Mutating a minibinder against a YkuD domain protein

The site on this YkuD domain-containing protein, from unclassified Candidatus Peregrinibacteria, mixes aromatic and aliphatic side chains with histidines and charged groups, many of them on loops. A binder has to cover the nonpolar surface without leaving polar groups cut off from both water and hydrogen-bond partners. The starting point is a helical minibinder of 67 residues. All structures and binding effects here are computed, and would need experiments to confirm them.

Target sequence: MTSTLVASAIGSLSLLWFTPAHPVKIPIADWTPEVGDHLIVDTESNSGYLLRTDNSLYTEFPVITGQKRIVRYIGMTYNAATPDWHWVMKSRHIKGDHITYGSTGRFLRLYKDGTEYTHYGIHEHRSEDRMFGEVSRYQSMGCIIVQSTVLDIIEATYELNGEMLEVVTEEGVGPDVITRETLNEA

Starting binder: NDEDDAPFTDQEILHLEFLQSLFDEDDSLKDFLERQLRKLEAKAERNPTEKTRRKIRFVRKVLKRYF

A model of the two together, with the target as the first chain:
């Protein structure tokens, strides 16, 4: 009886040492886009993560997301907060406003569940140094703003994936709660 | 007019960001703003308020700067 209990305990402890449950961080300077990479945005910390398909590796960058308030202006009412949704980035546009959308005017549009047109997108901003230096990262009207060098990586990832990129926004979805697993292939 | 040349306020910049993100094409935004301007000008002619006047100034600034 006692010998069986000891063997069971040793076996259980050995299993605890086999696999890290969470992705391993790579500095963004070393990150090279790969097919199947996907984007997660934690709207609580305002951190962005690019991850391999299986979540084995990630890189991290700051983001700006929407202000947490209802806005009423020019006969329009809208929620400025960035929703916690599943998206697919499916189109790229060049805007004429090279302040709001940065020197390149790039706007990468997010589609809710891959099909629903929305006003949300990912873009840079000419004032990124000031904006990323502020205490609060809840500064936009709902779009996700990244630094221009990060947008280059996101755009390359989008292009590499056949002009699409899987995106999730969610509160509290940092690396400590992401597990190493294959994304559903459905 | 000289009011149309004034810099955008911080709030106007944020509203412009929202408006621009609604449309894929700048011509679609232009058409929308021109329609809104006609509606606002007609409203101001019937019932002039400071709120309506501010909206007119904003729409005119956007049209002048970008269109």

Each variant is made from the best design so far and compared with it. Mutations are always in the binder.

1. D10N removes a negative charge from helix 1, where D10 has no stable contact with the target. The variant ranks worse and is dropped. N10 finds no lasting partner either, so the contacts do not explain the decline.

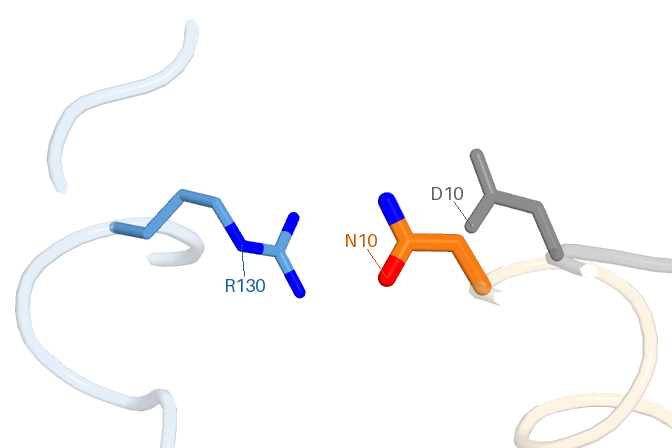
D10N beside target R130, with the old side chain in gray, the new one in orange and the target in blue. These views use one predicted model apiece and draw its polar contacts as dashes; the description keeps to bonds found in a majority of the models.

2. D24E and V59I each add a carbon. Loop residue D24 forms a salt bridge with target R109 and hydrogen-bonds to target H93 and Y117, while V59 in helix 3 grazes target I74. Predicted affinity decreases sharply, and no reliable bound structure emerges. The longer acid may misalign the polar network, but neither mutation is tested alone.

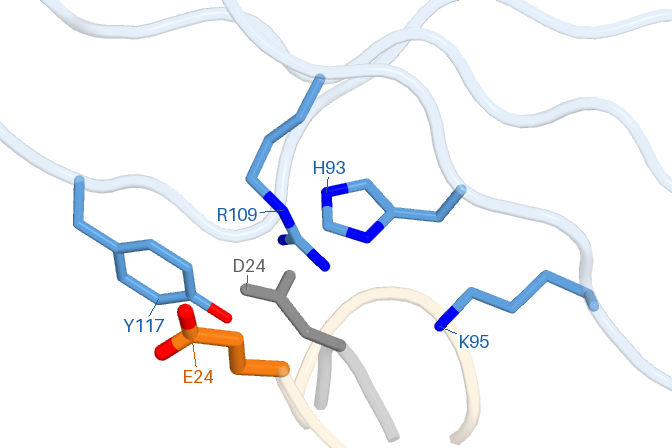
D24E with target H93, K95, R109 and Y117.

3. K55D reverses a charge in helix 3, where the lysine only brushes target I74. Predicted affinity increases greatly, and the mutation is kept. D55 rests against I74 and hydrogen-bonds to its backbone. Binder Q36 also bonds to that backbone and binder L19 gains contact with the same residue, although binder E17 loses its hydrogen bond to target H123. The short carboxylate probably accepts a bond from the backbone NH, helping to seat this target loop against the binder.

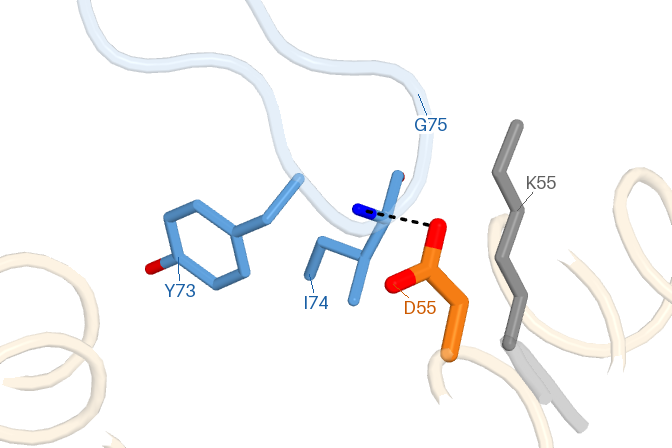
K55D with target Y73, I74 and G75.

4. L16D puts an acid in place of a helix 1 leucine that has only slight contact with target T100. It is predicted to be very harmful, and the binder can no longer be placed with confidence. So small a contact hardly explains this. Aspartate is a poor helix former and may destabilize the helix that carries most of the interface.

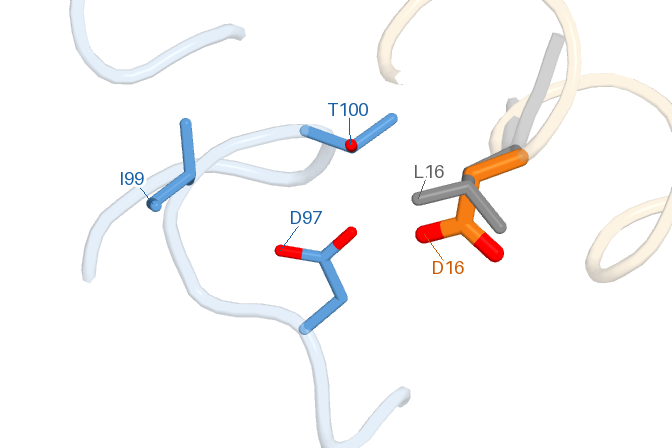
L16D with target D97, I99 and T100.

5. H15S shrinks a helix 1 residue that lies against target Y73 and M141. This variant ranks worse. S15 still reaches Y73 but not M141, and binder E17 and D24 each lose a hydrogen bond to the target. Serine is probably too small to fill the space that the ring occupies.

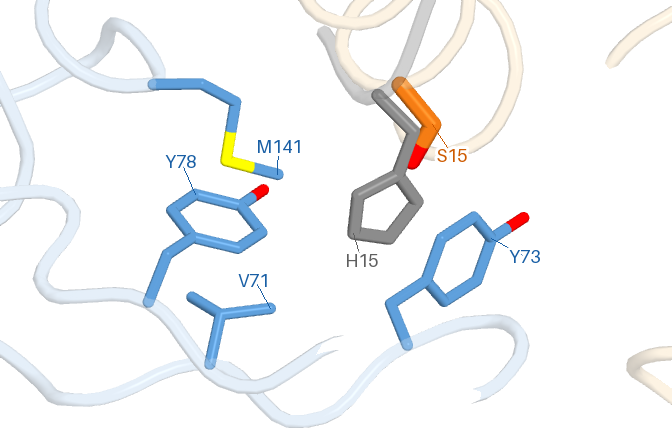
H15S with target V71, Y73, Y78 and M141.

6. Y66L replaces a tyrosine near the end of helix 3 that skims target I99. The mutation is predicted to be helpful and joins K55D. L66 itself touches target D97 and I99 only lightly. Elsewhere, binder F8 gains contacts with target I99 and R126, and binder D10 hydrogen-bonds to target S127, while binder I13 and E17 give up some contacts. The benefit may be indirect, through a shift in how helix 1 sits.

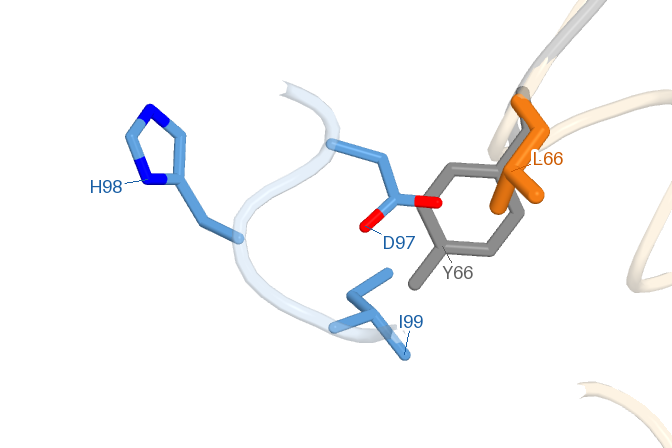
Y66L with target D97, H98 and I99.

7. E17D and L19M alter helix 1 together. E17 lies against target Y101 and H123, with its backbone bonded to Y101, and L19 contacts target I74. The ranking is essentially unchanged, and neither mutation is kept. D17 retains those partners and adds a bond to the Y101 backbone, whereas M19 nearly loses I74. Small gains and losses may cancel.

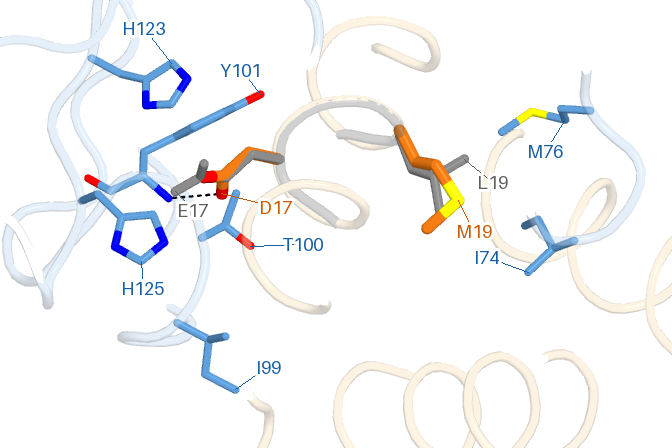
E17D and L19M with target I74, M76, T100, Y101, H123 and H125.

8. L22M exchanges one nonpolar side chain for another at the end of helix 1, against target H119. It is predicted to be harmless but brings no gain, so leucine stays. M22 makes the same contact, which suggests that similar bulk is enough here.

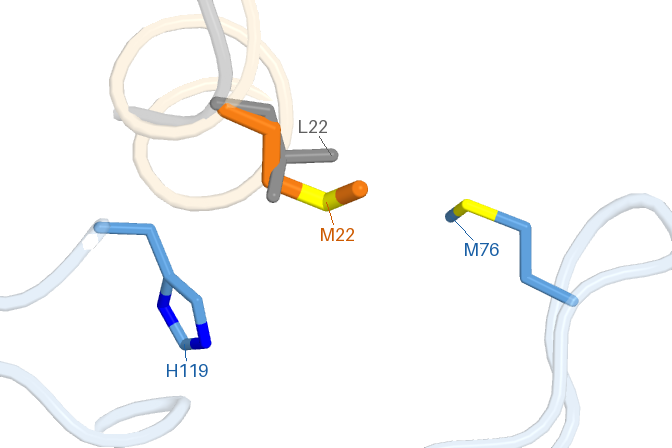
L22M with target M76 and H119.

9. S21T and D55W enlarge two small interface residues. S21 in helix 1 sits against target F107 and H119, bonding to the H119 backbone and, through its own backbone, to target Y101 and R109. D55 holds the backbone of target I74. The pair ranks far worse. T21 still touches F107 and H119, and W55 lies on target Y73 and I74, but the hydrogen bonds at both positions vanish. Added bulk apparently cannot replace them, though each mutation's share is unknown.

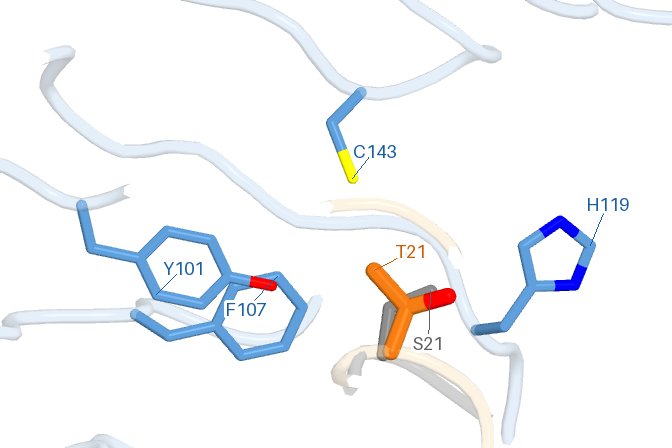
S21T with target Y101, F107, H119 and C143.

10. D10N and D24P remove two acids. By now D10 touches target H125, hydrogen-bonds to S127 and forms a salt bridge with R130, while D24 pairs with target R109 and bonds to Y117. Predicted affinity increases, and both mutations enter the best design so far. N10 hydrogen-bonds to H125, S127 and R130, and P24 trades the old contacts for a bond from its backbone to target K95. An amide can both donate and accept hydrogen bonds, and proline may stiffen the loop. D10N alone ranks worse in variant 1, so either proline supplies the gain or asparagine helps only in this changed setting.

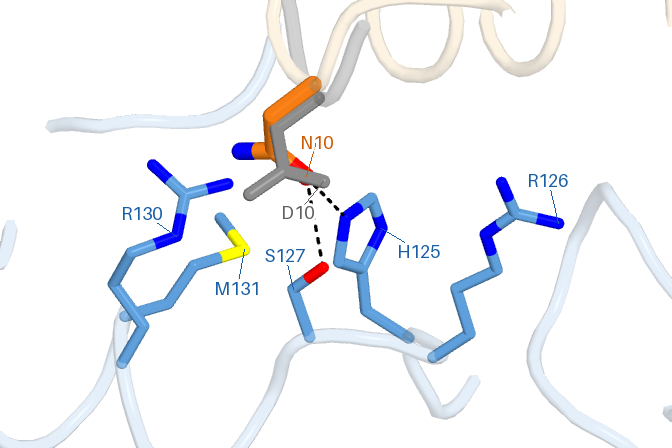
D10N with target H125, R126, S127, R130 and M131.

11. Q11E adds a charge to helix 1, where Q11 makes marginal contact with target Q67, R69 and M141. Predicted affinity holds about level, and glutamine is retained. E11 has no persistent target partner, so the nearby arginine does not yield a stable salt bridge.

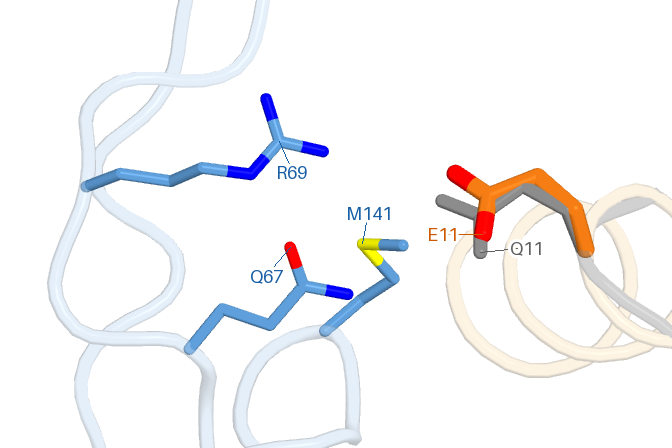
Q11E with target Q67, R69 and M141.

12. F8Q swaps a ring resting on target I99 for a polar amide, in the loop before helix 1. The variant ranks about the same and is set aside. Q8 loses the contact, while binder R65 picks up I99 and binder Q20 bonds to target K95. Either the ring contributes little or these adjustments compensate.

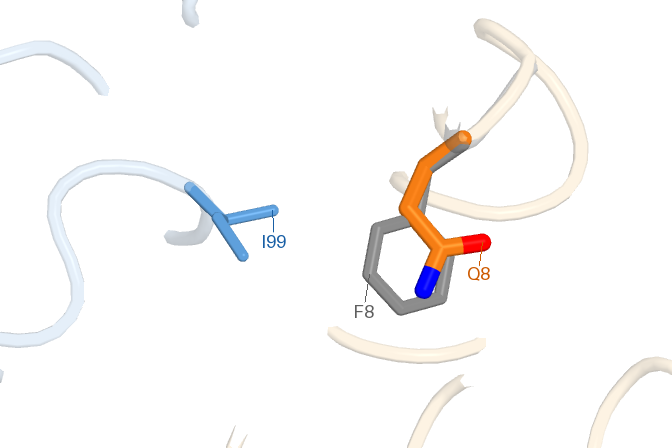
F8Q with target I99.

13. N10W and Q11W place adjacent tryptophans in helix 1. N10 hydrogen-bonds to target H125, S127 and R130, whereas Q11 hardly reaches the target. A large decrease in predicted affinity follows. W10 covers the same residues plus target M131 but makes no hydrogen bonds to them, and W11 meets target Y73. Binder I13 and L14 both lose target H125. The rings may displace the helix and cover unsatisfied polar groups, but their effects cannot be separated.

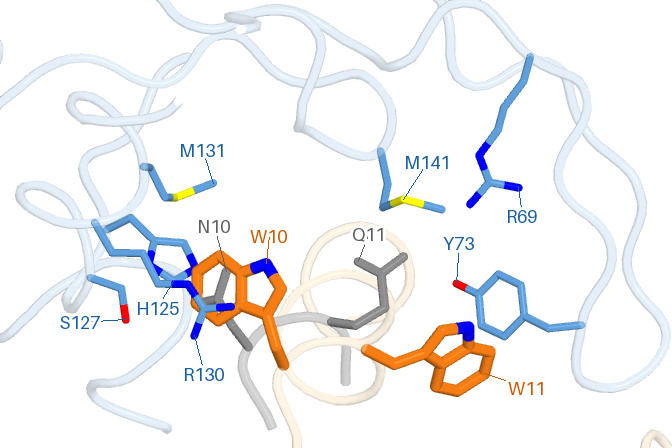
N10W and Q11W with target R69, Y73, H125, S127, R130, M131 and M141.

14. P24R replaces the loop proline, whose backbone bonds to target K95, with a long cation. There is no appreciable change in rank, and proline stays. R24 leans on target Y117 instead. This tolerance argues that proline's rigidity is not essential.

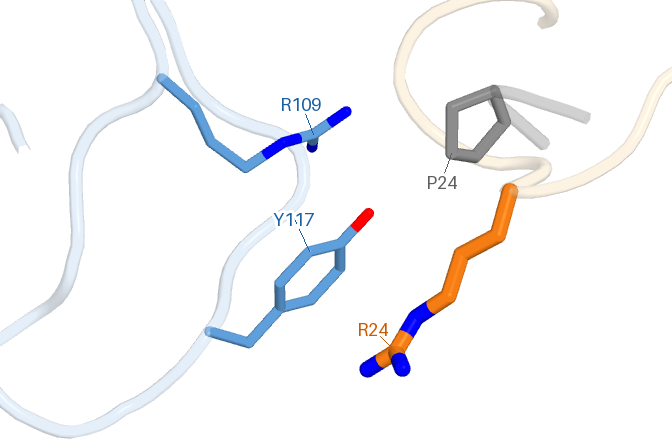
P24R with target R109 and Y117.

15. E12K reverses the charge of a helix 1 residue that just reaches target Y73. The mutation is predicted to be harmless, with no gain, and is not adopted. K12 remains equally peripheral, which probably explains why its charge matters little.

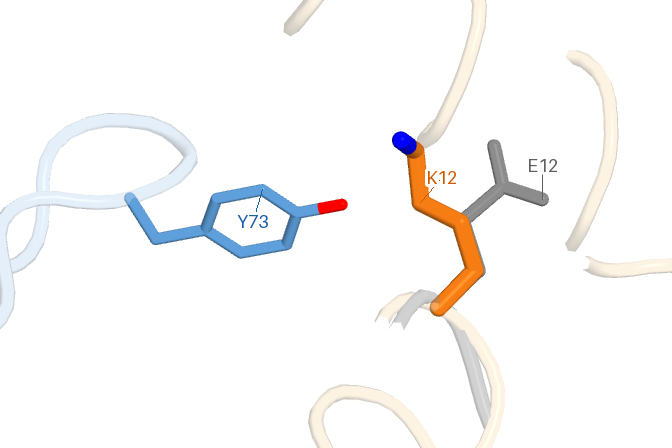
E12K with target Y73.

The best design overall is variant 10, which carries D10N, D24P, K55D and Y66L. It ranks far better than the start, and its interface is predicted with confidence.

Final binder: NDEDDAPFTNQEILHLEFLQSLFPEDDSLKDFLERQLRKLEAKAERNPTEKTRRDIRFVRKVLKRLF

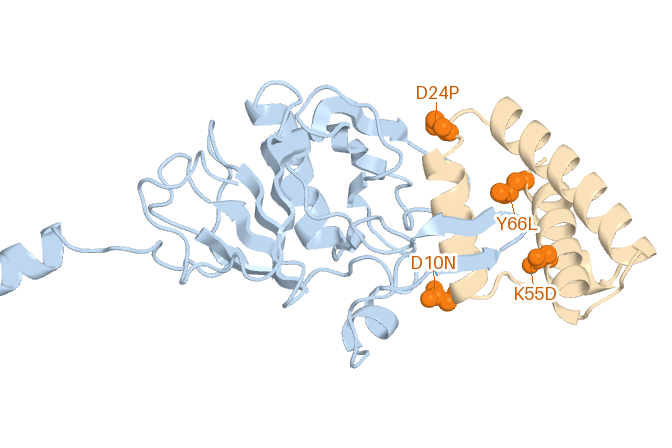
The final complex, with the target in pale blue, the binder in pale orange and the side chains that differ from the start as orange spheres.

The predictions favor a binder whose first helix carries most of the interface. Binder L14, H15, F18 and L19 cover the target's Y73, I74, M76, Y78 and M141, a surface that appears to suit rings and sizable nonpolar side chains. Binder E17, Q20 and S21 supply hydrogen bonds around target D97, Y101 and H119, and a small polar residue at position 10 meets target H125, S127 and R130. Leucine or methionine serves at position 22. The clearest single gain comes from aspartate at position 55, which bonds to the backbone of target I74 while binder F58 and V59 lie against that residue. Leucine is preferred to tyrosine at position 66.

In the final design, binder positions 8, 11, 12 and 24 each tolerate the single change tried. The predictions disfavor aspartate at 16, serine at 15 and the combination of D24E with V59I. They also disfavor paired enlargements that trade the hydrogen bonds of positions 10, 21 and 55 for bulk.